User: The target is a cupin type-2 domain-containing protein: MKQSLHEIPSTPLQAGEGASMQMLISSQTAPHFAMRKFVIKKEGFMPFHTNTVEHEQYVLKGKARVRMGDESFIAQKDDILFIPAGVAHSYHVIGDEDYEFLCLVPNQEDTIAMVKTGGQGCGC

The starting binder is a nanobody, numbered sequentially rather than by an antibody scheme: QLQLVESGGGLVQAGGSMRLSCAASGTIANLVVGWHRQAPGKQRELVAKIVGEYTRYDDSVKGRFTISRDNTKNTVYLQMNSLKVEDTAVYYCAAVGIYGSEFSYWGQGTQVTVSS

Predicted complex (target, then binder):
């Protein structure tokens, strides 16, 4: 399967400010992990939160201050991030560009079908 | 399936205060939780939302309403101060995953009536 990024709808998120996501490869196509692209507009943010799955990320563009557990650092283009499951994290965009990154997560929601978040879309 | 139950609604005089509660049947720590309201003859509207430490309010309620949460009780609150007759509505608690765009878990609603 091949798709171009512009063919995939971008969905604004209720969390944070200026955040949106594209589901590039979902669990309907791939059995083990999903690939998503996030954009956070300049001056935007995603609030401090935890996830039940680990995240593997590649930064495509821009800069953000990232909190990860008790640590804080600047992430920028070509940086690679690993966020362990259950570790709280946030993103605050800095500089004059949007912050864009790829995010890969395991497809654990189907395995945890009794998760209280209800499985609506990725809900994630 | 996550269940949300609102409470605390009722009749209150204009200028008064009231606190709504939204009790969840499971953890809400990683959810966006919003209070919505629907006045008679109007469309449902988001009043306030909370995720983590982040809060956001509709302009019509800024400075009067405060959303908060207690993760140990899986409960979200809406403190409503300086109530006006136009705040009369059914208030709904709703939730969505942190990466969601549309609220997908809804409570049954609680009536708030503000009398002059």
């Amino acid at each position: 399967m091949k798709q171009s990024l512009h063919e995939i709808p971008s969905t604004p998120l209720q969390a944070g400010e200026g955040a949106s996501m594209q589901m590039l490869i979902s669990s309907q196509t791939a059995p083990h992990f999903a690939m998503r692209k996030f954009v956070i507009k300049k001056e935007g943010f995603m609030p401090f939160h935890t996830n039940t799955v680990e995240h593997e990320q590649y930064v495509l563009k821009g800069k953000a201050r990232v909190r990860m557990g008790d640590e804080s650092f600047i992430a920028q283009k070509d940086d690679i991030l690993f966020i362990p499951a259950g570790v709280a994290h946030s993103y605050h965009v800095i500089g004059d560009e949007d912050y864009e990154f790829l995010c890969l997560v395991p497809n654990q929601e189907d395995t945890i079908a009794m998760v209280k978040t209800g499985g609506q879309g990725c809900g994630c | 399936q996550l269940q949300l139950v609102e409470s605390g609604g009722g009749l209150v005089q204009a200028g008064g205060s009231m606190r709504l509660s939204c009790a969840a049947s499971g953890t809400i720590a990683n959810l966006v939780v919003g209070w919505h309201r629907q006045a008679p003859g109007k469309q449902r509207e988001l009043v306030a939302k909370i995720v983590g430490e982040y809060t956001r309010y509709d302009d019509s309620v800024k400075g009067r309403f405060t959303i908060s949460r207690d993760n140990t009780k899986n409960t979200v609150y809406l403190q409503m101060n300086s109530l006006k007759v136009e705040d009369t509505a059914v208030y709904y608690c709703a939730a969505v995953g942190i990466y969601g765009s549309e609220f997908s878990y809804w409570g049954q609603g609680t009536q708030v009536t503000v009398s002059s």

All structures and binding outcomes here are computed predictions, and none has been measured.

In the binder's CDR3, the backbone of S101 hydrogen-bonds to target Q14. Does S101→T leave the target bound more firmly?

Advisor: No, about as firmly in the prediction. Threonine keeps that bond and adds contact with target T11, to no clear benefit. The starting design remains the current lead.

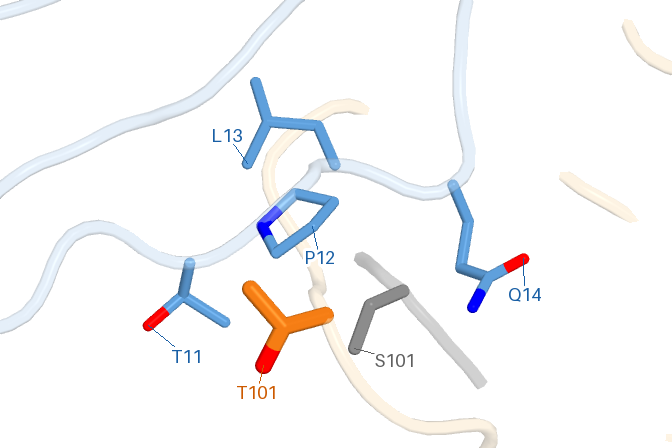
S101→T beside target T11 and Q14, with the old side chain gray, the new one orange and target residues blue. Dashes in these pictures mark polar contacts in a single prediction; the description keeps to bonds found in a majority of the models.

User: Binder F103 rests against target Q14. Is the F103→Y variant predicted to bind more strongly?

Advisor: No, it appears comparable, so F103 stays. Tyrosine adds a hydrogen bond to Q14, but binder K49 loses its bond to that side chain and binder Y54 leaves target P47. The gain and losses may cancel.

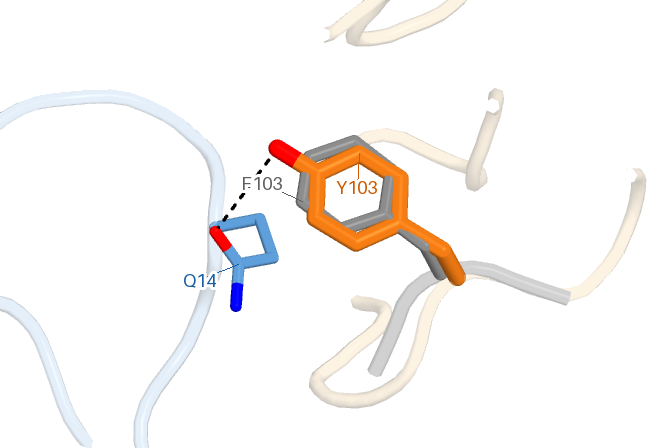
F103→Y at target Q14, with the old binder overlaid on the new pose.

User: Binder Y99 touches target F38, M46 and C124 and hydrogen-bonds to H49 and N51. How does Y99→R affect recognition?

Advisor: Predicted recognition is essentially the same, and Y99 stays. The binder shifts, with arginine meeting target I112 and bonding to the D110 backbone, while binder E53 bonds to target T117. These contacts may make up for those lost.

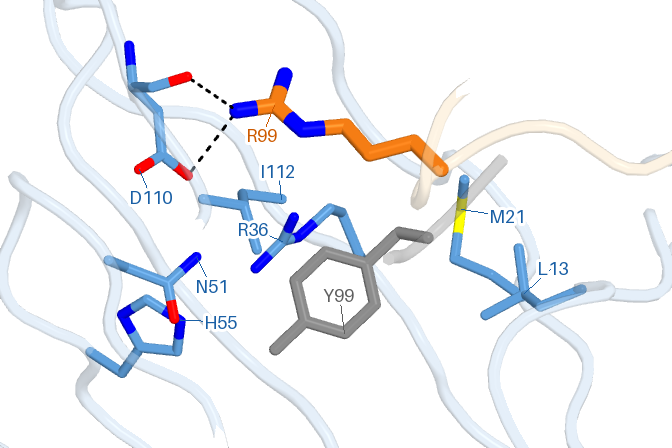
Y99→R among target R36, N51, D110 and I112.

User: Give me a call on Y99→F, which removes the hydroxyl from the ring beside target H49 and N51: keep, cut, or indifferent?

Advisor: Indifferent; computed binding is flat and the current lead stands. The pose shifts again, and phenylalanine lies against target L13, A15, M46, H49 and I112. New hydrogen bonds, from binder E53 to target T117 and between the backbones of binder I98 and target A15, may offset the loss of tyrosine's.

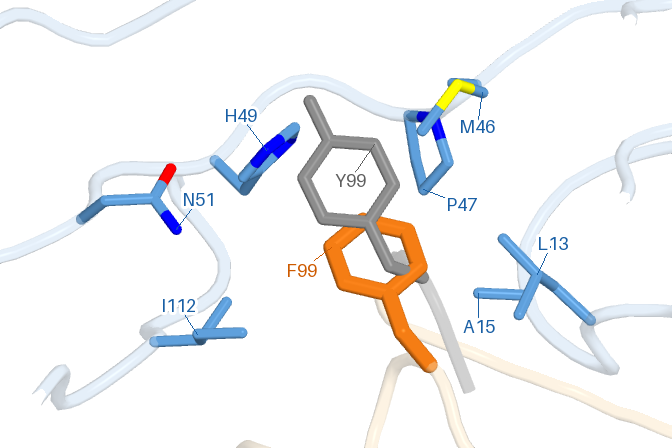
Y99→F among target L13, A15, M46, H49 and I112.

User: In CDR2, binder Y54 leans on target F45 and P47. Does Y54→F improve binding over the current lead?

Advisor: No, predicted binding is on a par, so Y54 remains. Phenylalanine touches the same residues, suggesting the hydroxyl adds little.

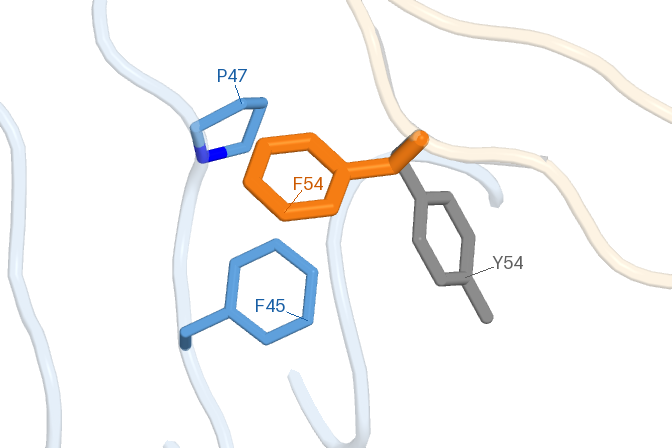
Y54→F by target F45 and P47, with the old binder overlaid on the new pose.

User: Binder S104, in CDR3, has no lasting contact with the target. Does S104→Y give a firmer hold?

Advisor: No, the modelled hold is about as firm, and the change is set aside. Tyrosine finds no steady partner either, although a bond appears between binder E53 and target T117.

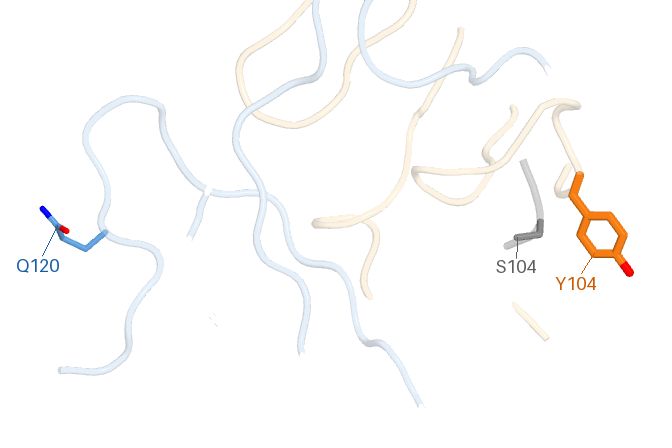
S104→Y shown with target Q120.

User: Binder I98, also in CDR3, touches target H49. Is the I98→F variant predicted to bind more strongly?

Advisor: Yes, it appears to bind far more strongly, and becomes the current lead. The ring reaches target A15, M46, P47, H49, I112 and M114, probably filling a largely hydrophobic pocket that isoleucine leaves partly empty. Elsewhere, binder E53 bonds to the side chain and backbone of target T117, and binder R56 settles against target E17.

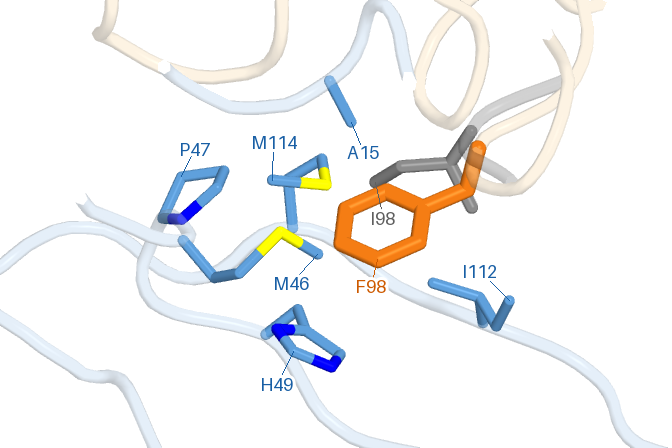
I98→F among target A15, M46, H49, I112 and M114, with the old binder overlaid on the new pose.

User: Binder V51, in CDR2, now sits against target A15 and M114. What does V51→L do to recognition?

Advisor: Predicted recognition improves, so L51 joins F98 in the current lead. Leucine has the same partners, and binder F98 loses contact with target P47. The longer side chain may fit more snugly, but the contacts alone don't explain the gain.

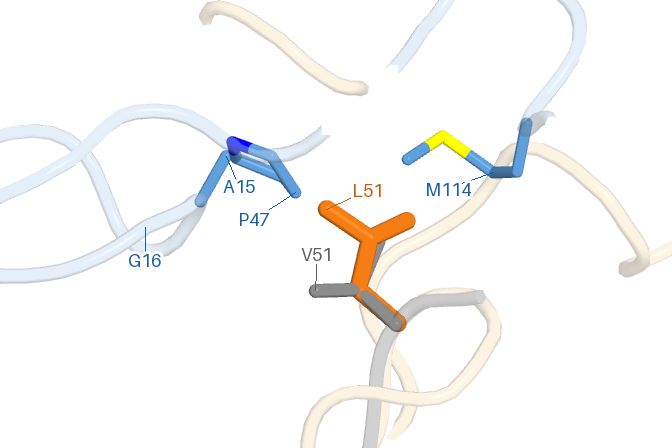
V51→L near target A15, P47 and M114.

User: Binder Y99 now touches target F38 and I112 and hydrogen-bonds to N51. Keep, cut, or indifferent on Y99→D?

Advisor: Cut; predicted binding worsens sharply. Aspartate only grazes target L13, and new contacts by binder N30 and F98 don't compensate. It probably leaves the ring's space unfilled while putting a charge near hydrophobic side chains.

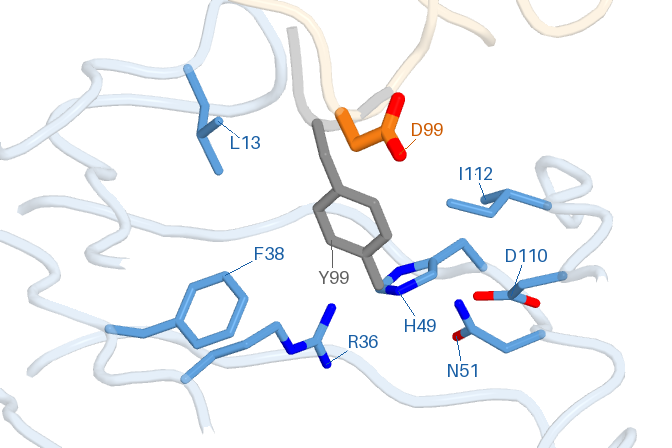
Y99→D among target L13, F38, N51 and I112.

User: In CDR1, binder N30 hydrogen-bonds to the backbone of target I112. Does N30→W improve on the current lead?

Advisor: No, computed binding declines, so N30 stays. Tryptophan merely brushes target I112 and M114, which seems a poor trade for a well-placed hydrogen bond.

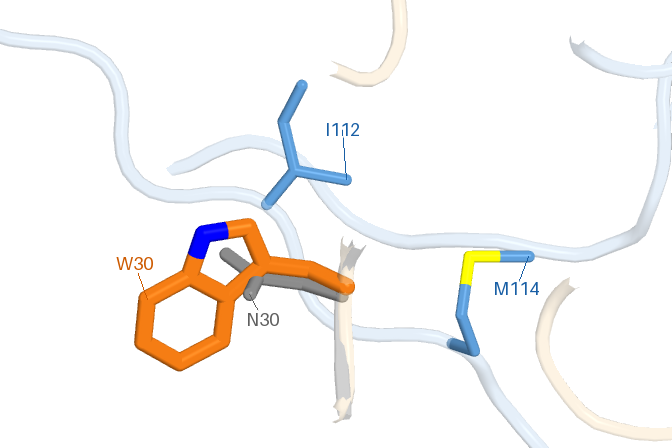
N30→W beside target I112 and M114.

User: Binder E53, in CDR2, lies against target K116 and bonds to the side chain and backbone of T117. Does E53→R hold the target more firmly?

Advisor: No, less firmly in the prediction, and the change is dropped. Arginine retains only the bond to the T117 side chain. The lost contacts probably matter, and a positive charge may be less welcome near K116.

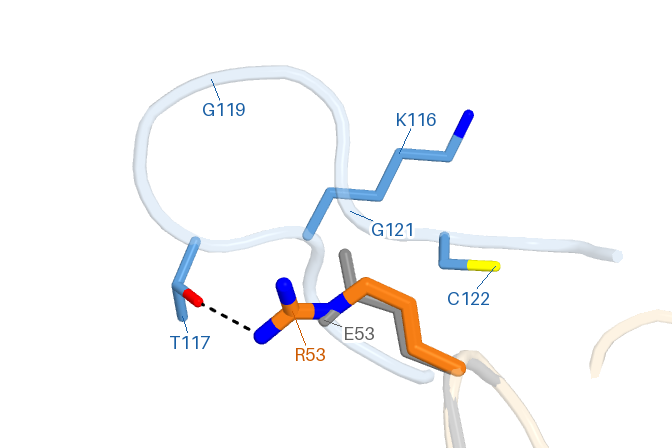
E53→R near target K116 and T117.

User: Binder V32, in CDR1, contacts target Q14 and A15. Is the V32→I variant expected to bind more strongly?

Advisor: No, it is expected to bind more weakly, so valine stays. Isoleucine touches the same residues, but binder E53 loses its bonds to target T117 and binder R56 sits less closely against target E17. The extra bulk may nudge CDR2 out of position.

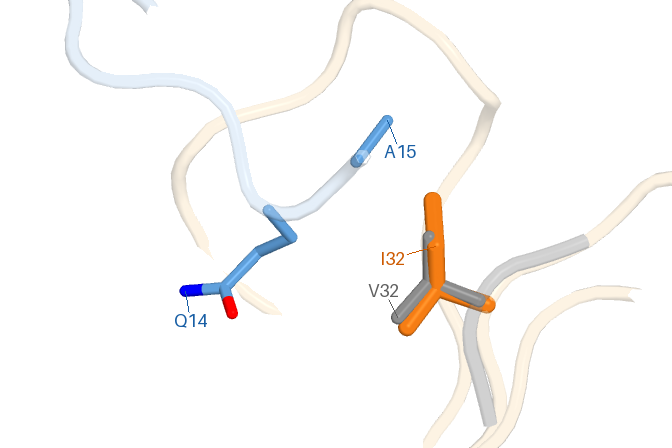
V32→I against target Q14 and A15.

User: Binder G100, in CDR3, makes a backbone-to-backbone hydrogen bond with target Q14. How does G100→Y affect recognition?

Advisor: Modelled recognition suffers, and glycine is retained. The Q14 bond survives, but neighbouring binder S101 trades its hydrogen bond to the target P12 backbone for simple contact. The loop may need glycine's small size or flexibility to sit well.

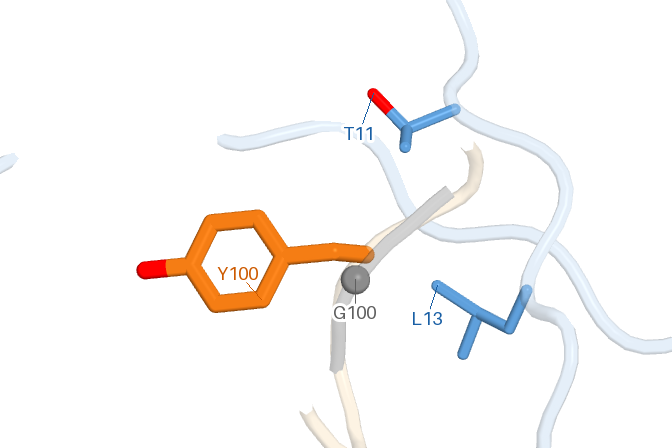
G100→Y beside target T11 and L13.

User: Back at binder Y99, with its target partners F38, I112 and N51, what is your call on Y99→T?

Advisor: Cut; predicted binding worsens. Threonine loses those partners and hardly reaches target L13. Since it is uncharged, this suggests that shortening the side chain is costly in itself.

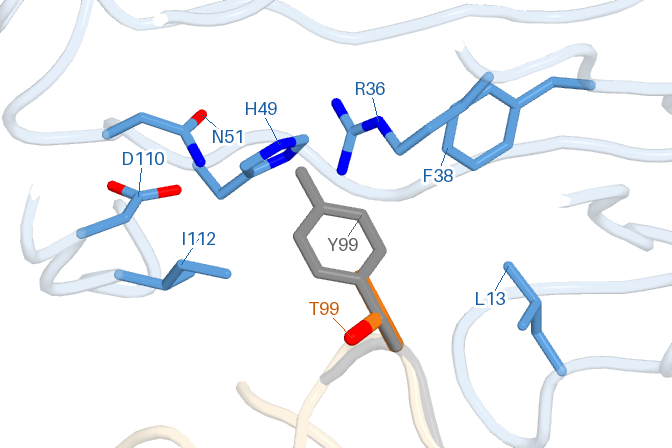
Y99→T among target L13, F38, N51 and I112.

User: In the current lead, binder Y54 touches target F45 and hydrogen-bonds to E17. Does Y54→F improve binding in this setting?

Advisor: No, computed binding is again on a par, and Y54 stays. Phenylalanine gives up the bond but touches target F45 and P47, while binder R56 loses some contact with E17. The hydroxyl looks dispensable in both settings.

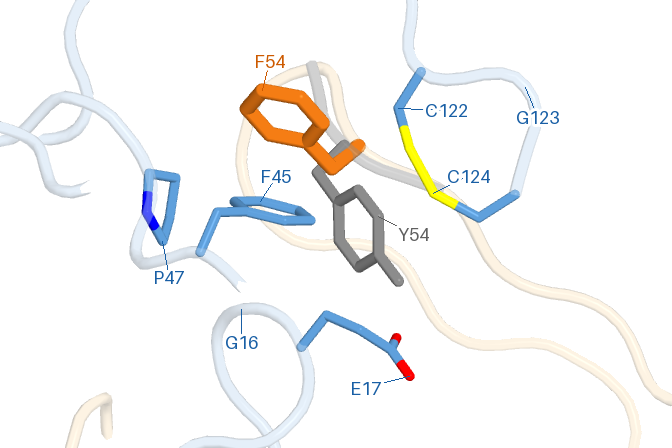
Y54→F near target E17, F45 and P47.

User: Binder F98 is surrounded by target A15, M46, H49, I112 and M114. With L51 in place, does the reversal F98→I give a firmer hold?

Advisor: No, the predicted hold is far weaker, so F98 stays. Isoleucine reaches only H49 and I112, supporting the idea that the ring matters because it spans the pocket.

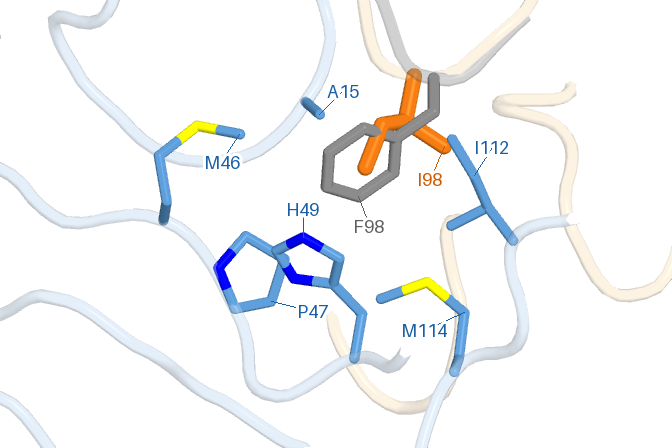
F98→I among target A15, M46, H49, I112 and M114.

User: In that same target pocket, is the binder's F98→Y variant predicted to bind more strongly?

Advisor: No, it appears to bind more weakly and is dropped. Tyrosine keeps the ring's contacts, touches target P47, and hydrogen-bonds to target H49 and the P47 backbone, so the contacts don't explain the decline. Perhaps stripping water from the hydroxyl costs more than those bonds return.

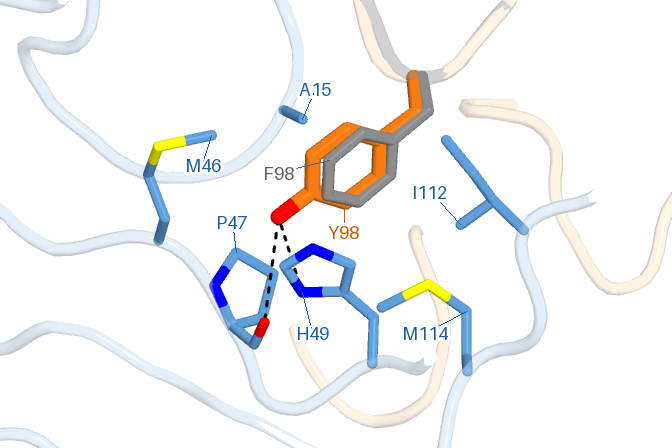
F98→Y among target M46, P47, H49 and I112.

User: What happens to recognition with Y99→E, replacing the binder tyrosine that meets target F38, I112 and N51?

Advisor: Predicted recognition suffers, so tyrosine stays. Glutamate forms a salt bridge with target R36 but sits near the negative D110, and binder Y54 swaps its bond to target E17 for contact with P47. Repulsion and the missing ring probably outweigh the bridge.

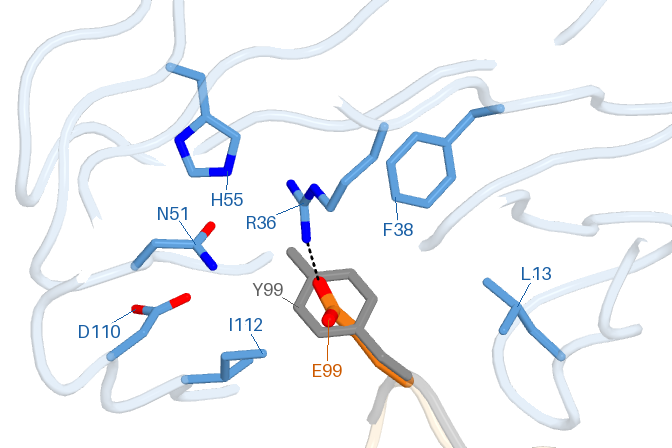
Y99→E among target R36, F38, N51 and D110.

User: Binder R56, in CDR2, lies against target E17 and forms a salt bridge with it. Does R56→K improve on the current lead?

Advisor: No, modelled binding is on a par, and R56 remains. Lysine preserves both interactions, suggesting that either long, positive side chain serves.

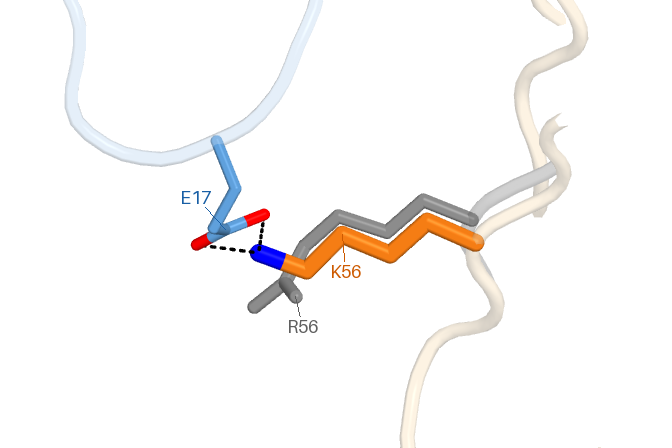
R56→K beside target E17.

User: Which design comes out best overall?

Advisor: The I98→F/V51→L variant, which has a confidently modelled interface and is predicted to bind far better than the start: QLQLVESGGGLVQAGGSMRLSCAASGTIANLVVGWHRQAPGKQRELVAKILGEYTRYDDSVKGRFTISRDNTKNTVYLQMNSLKVEDTAVYYCAAVGFYGSEFSYWGQGTQVTVSS

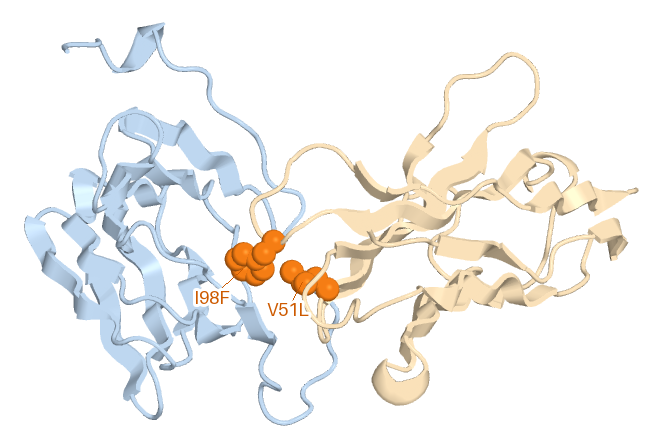
The whole final complex, with the target pale blue, the binder pale orange and the side chains from I98→F/V51→L as orange spheres.

User: What does this target want from a binder?

Advisor: Above all, the predictions favor phenylalanine at binder position 98, in the pocket formed by target A15, M46, H49, I112 and M114. Leucine at 51 adds to this, against target A15 and M114. Tyrosine suits binder position 99, beside target F38, N51 and I112; arginine and phenylalanine match it in the starting design but are untested alongside F98.

Around that core, they favor keeping binder V32 and G100 small next to target Q14, and retaining the hydrogen bonds from binder N30 to target I112 and from binder E53 to target T117. Binder position 54 accepts tyrosine or phenylalanine against target F45, and 56 accepts arginine or lysine opposite target E17.

In the binder, the predictions argue against isoleucine or tyrosine at 98, short or acidic residues at 99 (especially aspartate), arginine at 53, and the bulkier replacements tried at 30, 32 and 100. Filling the hydrophobic pocket while preserving the surrounding polar contacts appears to count for more than adding another hydrogen bond or salt bridge.